# Mutating a nanobody against ClpS

The target is the bacterial ATP-dependent Clp protease adapter protein ClpS.

Target sequence: MSDPLIPPDGPPDGTTDVKERTETKVKPPSMYRVVLVNDDFTPREFVVYLLVSIFQKNREEAGRIMLTAHQGGKSVVGVYTYDVATSRVDKARKQAVEAGFPLALYTEEV

Starting nanobody, numbered sequentially along the chain: QVQLVESGGGLVQAGGSLRLSCAASGRTSSLKNAGWFRQAPGKEREFVAVVHFQLPLTDYAHSVKGRFTISRDNAKNTVYLQMNSLKPEDTAVYYCAVIAISRGGRLYAYWGQGTQVTVSS

Here is the predicted structure of the unmutated complex.
Amino acid sequence: MSDPLIPPDGPPDGTTDVKERTETKVKPPSMYRVVLVNDDFTPREFVVYLLVSIFQKNREEAGRIMLTAHQGGKSVVGVYTYDVATSRVDKARKQAVEAGFPLALYTEEV
Amino acid sequence: QVQLVESGGGLVQAGGSLRLSCAASGRTSSLKNAGWFRQAPGKEREFVAVVHFQLPLTDYAHSVKGRFTISRDNAKNTVYLQMNSLKPEDTAVYYCAVIAISRGGRLYAYWGQGTQVTVSS
């Protein structure tokens, strides 16, 4: 039995696709979790800056994500499509390296 | 490739001041930032302050903000921590650390040996 992501039915487009059960199976795009890893050198204000500027968090959310990483070693920044997650992680890594901070972020499939 | 020597620690009464110095030598042209950290016996090392060498970016631990000031003298490759209004809970070994960048864009951390600060009540 295939995994049953059942899309809403729509009118046929111009094919004789009507033999599919009322339904074309549409899988949602794979989503990726961005994870922030705590380290001893990256200042809290720089972490908050990146979360606001690159990951579009408000300052309160950014502060909570930063504190969670500080206390637990890691924190989830957000969940994004592949292209968004990788693009934002790459940008954050580049800014961190240019500033001289060993900030680590990674993605993982949800 | 970078050596760090901390100095300026010692014994001081509560309310007093100390100025720590961290002299960097070796391949100092690659340095990007410096920081001060401290570790009291039986506790984990904690962040104190950081200064960036090019950007106007500094940060302080909440427990020291307003009392401690980090600064640098790039001509001398030296980073300072001015500690005012010292409290017994500031007692710790203070470590200087720097982050340098290699030509391949890889970051390396270098640590000093530490200098003891003891604040008596």

All structures and binding effects described here were computed, not measured.

## 1. K32I/H52M

The binder's K32 (CDR1) and H52 (CDR2) hydrogen-bonded to the backbone of target E98 and A99, respectively, and lay against nearby G100 and F101. Replacing both left predicted affinity far lower, with no reliable binding pose. Hydrophobic side chains cannot supply those bonds, a plausible cause, though neither mutation was tested alone. The starting design remained the baseline.

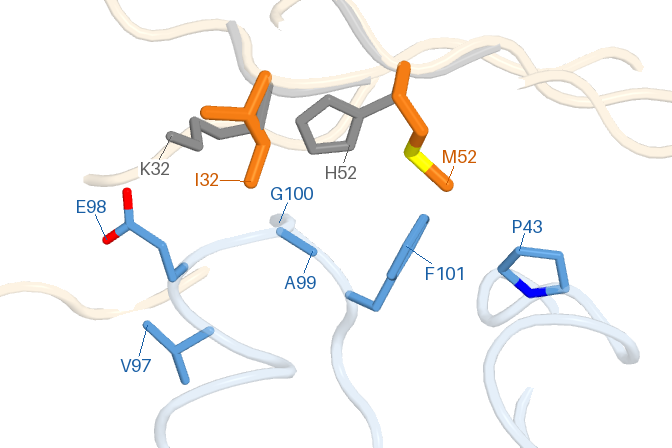
K32I/H52M laid onto the starting pose near target E98, A99, G100 and F101, with old side chains gray, new ones orange and target residues blue. These views use one predicted model apiece and draw its polar contacts as dashes; the text counts only contacts that most of the models share.

## 2. L107D

L107, in CDR3, rested on target V97, G100, F101 and P102. With aspartate there, predicted affinity was higher, and this mutant became the baseline.

D107 kept only P102, but the binder gained contacts elsewhere: L57 reached target F46, D59 formed a salt bridge with target R44, and the Y60 backbone hydrogen-bonded to that same arginine. The benefit may have come from this shift, since aspartate is an unlikely match for a nonpolar patch.

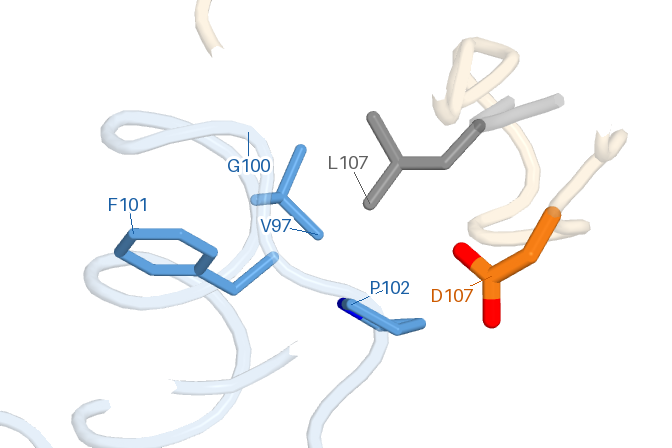
L107D beside target V97, G100, F101 and P102.

## 3. V50W/I99Y

V50 (CDR2) touched target P43, while I99 (CDR3) sat against target F41 and P102. Predicted affinity fell sharply, and the model could not settle on a complex. Either large aromatic ring may have overfilled a space suited to a smaller side chain.

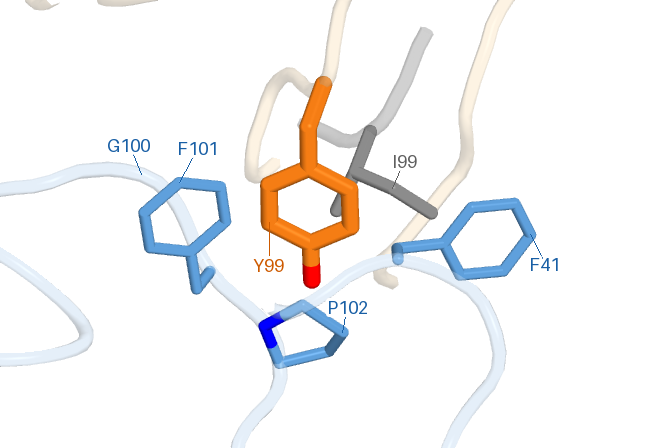
I99Y with target F41, G100, F101 and P102.

## 4. D59T/D107Y

D59, in CDR2, lay against target P43 and held R44 through both a salt bridge and a hydrogen bond to its backbone. D107 touched target P102. This pair gave much lower predicted affinity and no dependable pose. Threonine removes the charge that paired with arginine, although the bulky tyrosine may also have contributed.

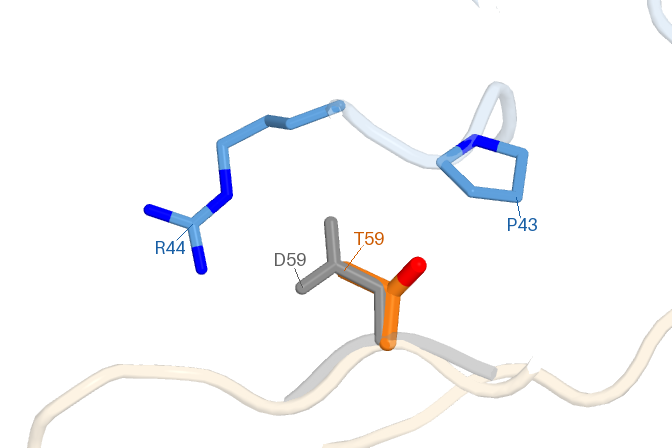
D59T overlaid on the baseline pose at target P43 and R44.

## 5. N33V

N33, in CDR1, hydrogen-bonded to the backbone of target G100 and leaned on F101. Predicted affinity was far lower with valine, and the binding pose became uncertain. Valine's side chain cannot hydrogen-bond, and this baseline, with D107 barely engaging the same target loop, perhaps could not spare the bond.

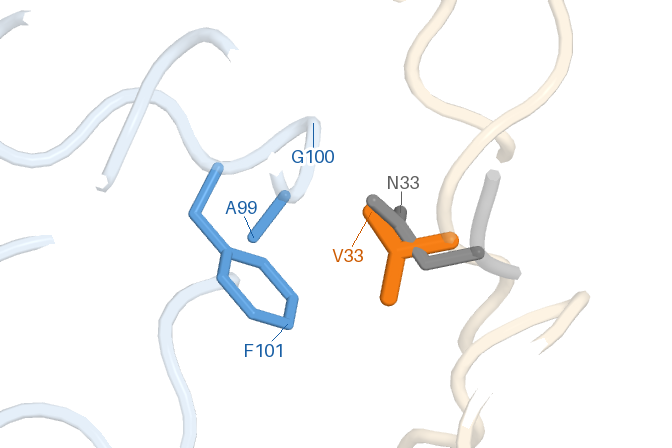
N33V overlaid on the baseline pose near target A99, G100 and F101.

## 6. T58S

T58, in CDR2, had no consistent contact with ClpS. Predicted affinity was essentially unchanged, so the baseline stood. S58 only grazed target P43, and small gains and losses elsewhere seemed to cancel. A methyl group at the edge of the interface apparently mattered little.

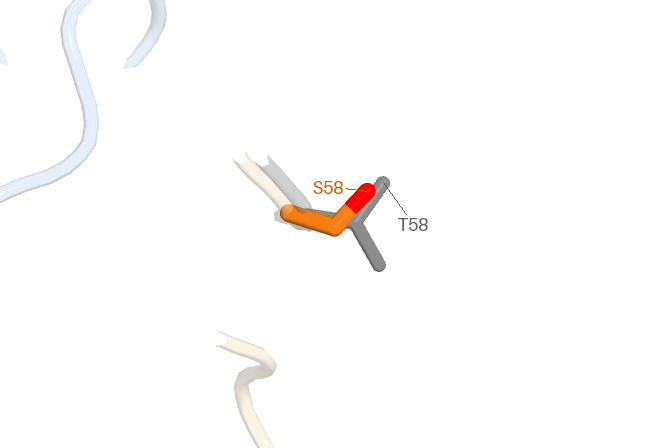
T58S, with no target residue close enough to draw.

## 7. N33Y

Tyrosine replaced the asparagine that bonded to target G100 and touched F101. The result was a steep drop in predicted affinity, without a convincing pose. The ring probably could not reproduce asparagine's short reach to the backbone, and may have crowded the loop.

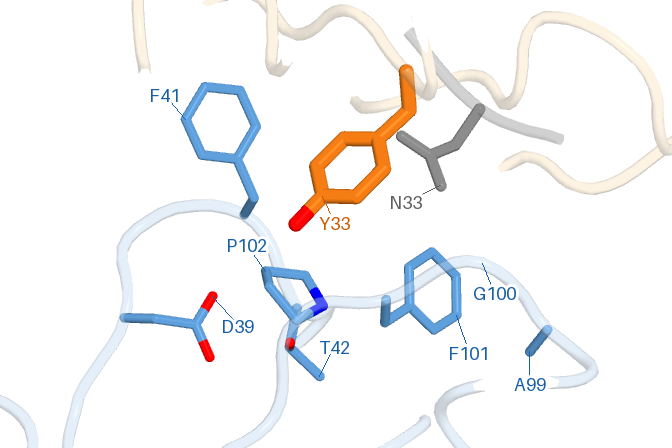
N33Y among target F41, A99, G100, F101 and P102.

## 8. N33T/I101L

Another substitution for N33, the partner of target G100, came with a change to CDR3's I101, which lay on target V97, G100 and F101. Predicted affinity was much lower, and no clear pose emerged. Threonine's hydroxyl may not have stood in for the longer amide, or leucine's different branching may have spoiled the fit.

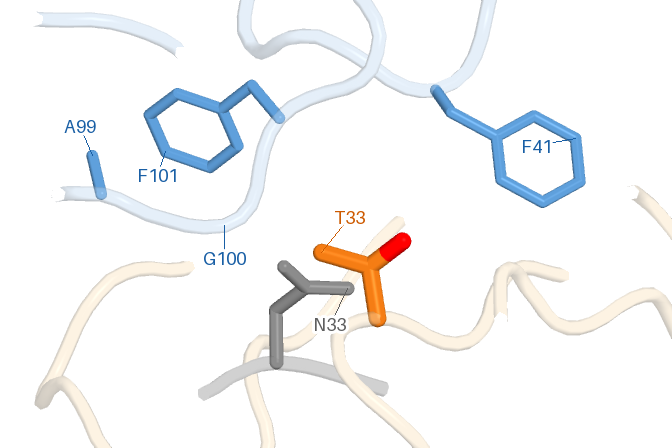
N33T near target F41, A99, G100 and F101.

## 9. L57Q/D59S

In CDR2, L57 contacted target F46 and F101, and D59 paired with target R44. Changing both lowered predicted affinity greatly and left the complex poorly defined. Glutamine is a more polar neighbor for the aromatic rings, and serine cannot form a salt bridge, so either could have been responsible.

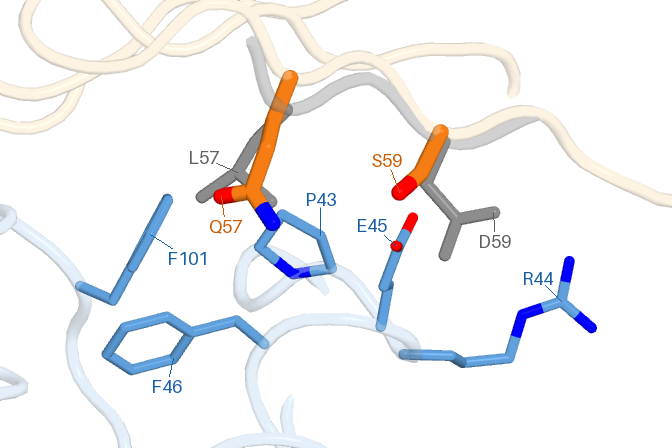
L57Q/D59S laid onto the baseline pose by target P43, R44, E45, F46 and F101.

## 10. V50I/A97V

The binder's V50 touched target P43, and its A97, at the base of CDR3, touched target F41. Predicted affinity came out far lower, with no trustworthy pose. Both mutations kept the hydrophobic character and added only a little volume, suggesting that at least one position had little room to spare.

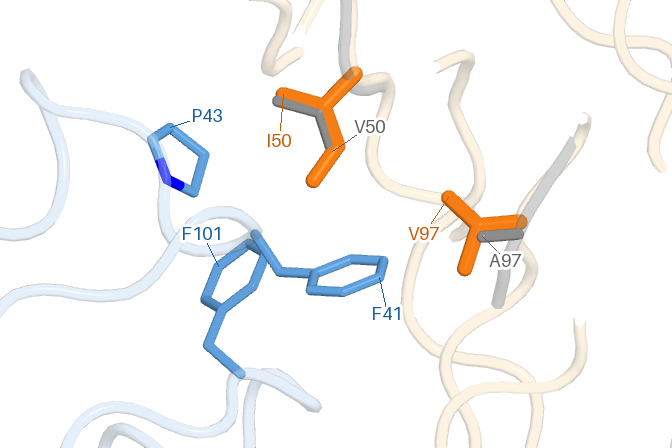
V50I/A97V overlaid on the baseline pose near target F41, P43 and F101.

## 11. V50F/D59T

These mutations replaced V50, next to target P43, and D59, the partner of target R44. The mutant had much lower predicted affinity and could not be placed reliably on ClpS. Crowding at 50 and the missing charge at 59 were both plausible causes.

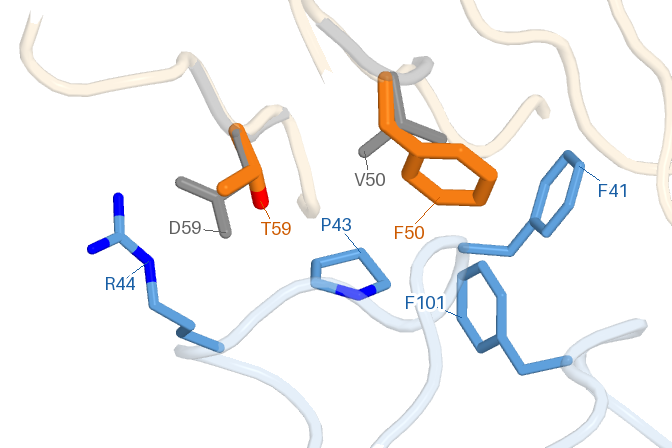
V50F/D59T laid onto the baseline pose near target F41, P43, R44 and F101.

## 12. D107L/A109E

D107, touching target P102, reverted to leucine, while A109, a CDR3 residue without a stable target contact, became glutamate. Predicted affinity stayed about level, and the baseline was kept.

L107 covered target G100, F101 and P102, and E109 brushed target F41. Meanwhile, the binder's V50 lost target P43 and its I101 lost target G100, possibly offsetting the leucine's gains.

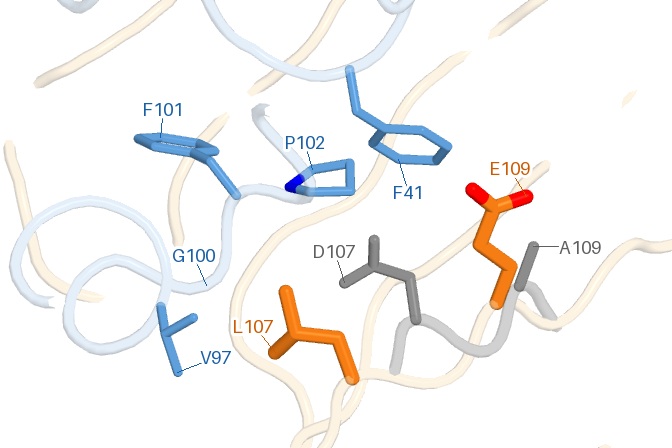
D107L/A109E with target F41, V97, G100, F101 and P102.

## 13. D59Q/D107Y

Glutamine replaced D59, which was salt-bridged to target R44, and tyrosine replaced D107 at target P102. Predicted affinity was lower.

Q59 kept the hydrogen bond to the R44 backbone but not the salt bridge, and the binder's Y60 lost its bond to R44. Y107 lay on target F101 and P102 and bonded to the F101 backbone. These additions apparently did not make up for the looser hold on the arginine.

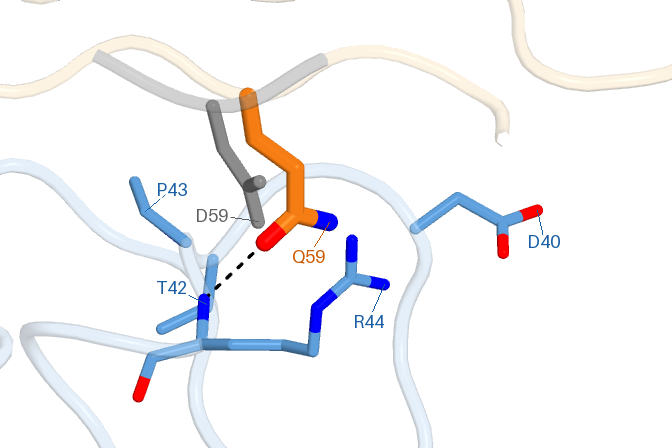
D59Q beside target D40, T42, P43 and R44.

## 14. T58S/R103S

Neither T58 nor CDR3's R103 made lasting contact with ClpS. Turning both into serine raised predicted affinity and set a new baseline.

S58 skimmed target P43, and S103 stayed clear of the target, so the contacts did not explain the gain. Because T58S alone had been neutral, R103S probably contributed, by itself or in combination.

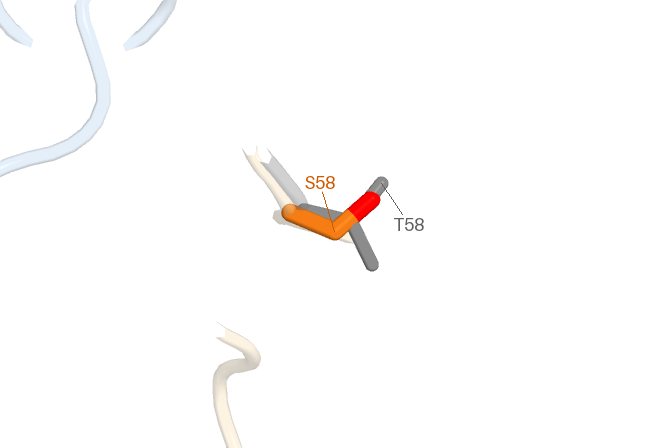
T58S, with no target residue within drawing range.

## 15. L31I/D107L

L31, in CDR1, had no regular target contact, and D107 touched only target P102. Predicted affinity hardly moved, and neither mutation was kept.

I31 stayed off the target. L107 spread over target V97, G100, F101 and P102, but the binder's I101 let go of V97 and G100. The two CDR3 residues may simply have traded places on that surface.

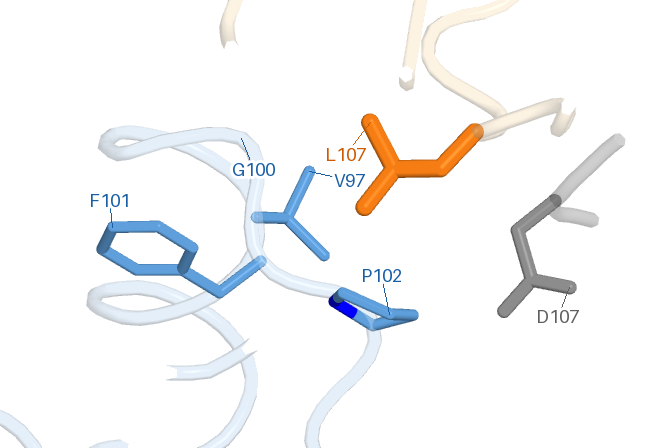
D107L against target V97, G100, F101 and P102.

## 16. N33V/D107L

N33 bonded to the backbone of target G100 and touched F41 and F101, while D107 contacted target P102. Predicted affinity was far higher, and this mutant became the baseline.

V33 gave up the hydrogen bond and rested on target F101. L107 covered target V97, G100, F101 and P102, and framework W111 regained target F41, though a few other nonpolar contacts lapsed.

N33V had been very costly alongside D107, and restoring leucine had been neutral in pairs that kept N33. This suggests that valine and leucine worked together as a hydrophobic surface around target F101. The serines at 58 and 103, absent from mutant 5, may also have helped.

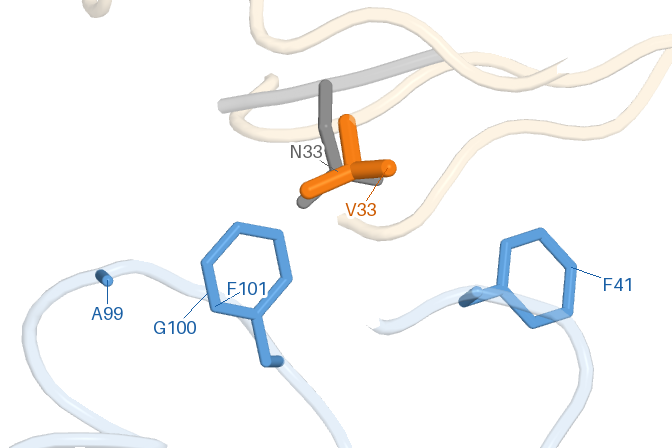
N33V near target F41, A99, G100 and F101.

## 17. L107S

Serine replaced the leucine lying across target V97, G100, F101 and P102. Predicted affinity was far lower.

S107 reached only P102, and the binder's K32 lost its hydrogen bond to target E98 and its contact with A99. A small polar residue at 107 had served well with N33 present. With V33, the binder seemed to depend on leucine to hold this loop.

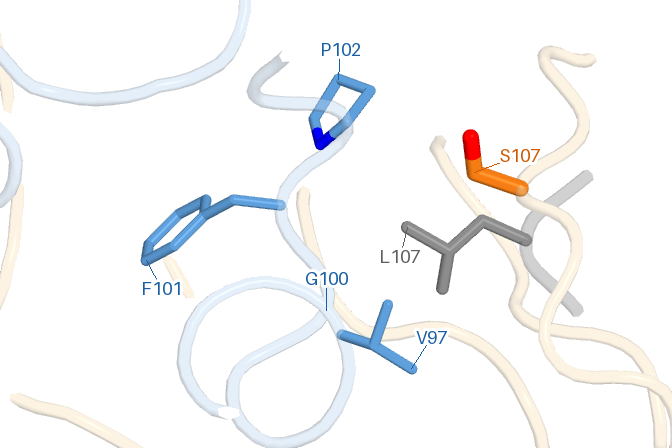
L107S beside target V97, G100, F101 and P102.

## 18. S58I/A97Q

The binder's S58 grazed target P43, and its A97 sat against target F41. Predicted affinity dropped a long way.

I58 still only skimmed P43, and Q97 scarcely met F41. Framework W111 lost target F41 and F37 lost target D40, although the binder's V33 and F47 picked up F41. The longer, polar glutamine may have disturbed the packing around that ring, but it was not tested separately.

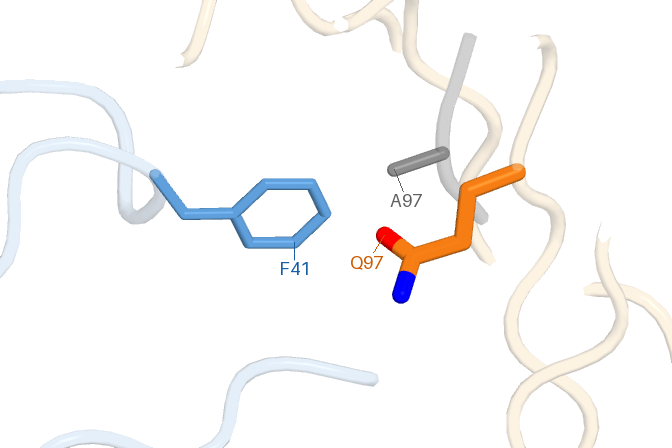
A97Q next to target F41.

## The best design and what ClpS asks of a binder

Mutant 16 was the best design, with far higher predicted affinity than the start and a confidently modelled interface. It carried N33V, T58S and R103S, with position 107 back at its original leucine.

Final sequence: QVQLVESGGGLVQAGGSLRLSCAASGRTSSLKVAGWFRQAPGKEREFVAVVHFQLPLSDYAHSVKGRFTISRDNAKNTVYLQMNSLKPEDTAVYYCAVIAISSGGRLYAYWGQGTQVTVSS

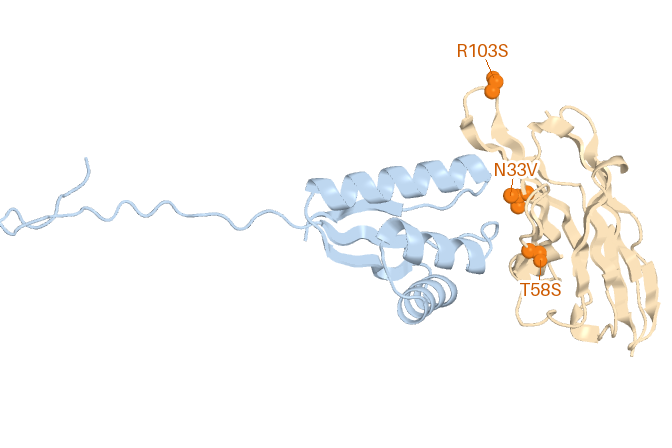
The final complex, with ClpS pale blue, the nanobody pale orange and side chains that differ from the start as orange spheres.

The predictions favored hydrophobic cover for the target's G100–P102 loop, supplied by V33 and L107 together, with L57 also meeting target F101. Beside it, the binder's K32 and H52 hydrogen-bonded to the helical backbone at target E98 and A99, which argues for keeping hydrogen-bond donors there.

Target F41 was surrounded by the binder's F37, V50, A97, I99 and W111. Compact nonpolar residues were favored at 50, 97 and 99: every mutant that enlarged one had much lower predicted affinity, though each carried a second mutation. At target R44, the predictions favored an acidic residue at binder position 59, supported by the Y60 backbone.

The changes to avoid, on these predictions, are extra bulk near target F41 and P43, removing the charge opposite R44, and pairing V33 with a small polar residue at 107. Positions 33 and 107 are best chosen together.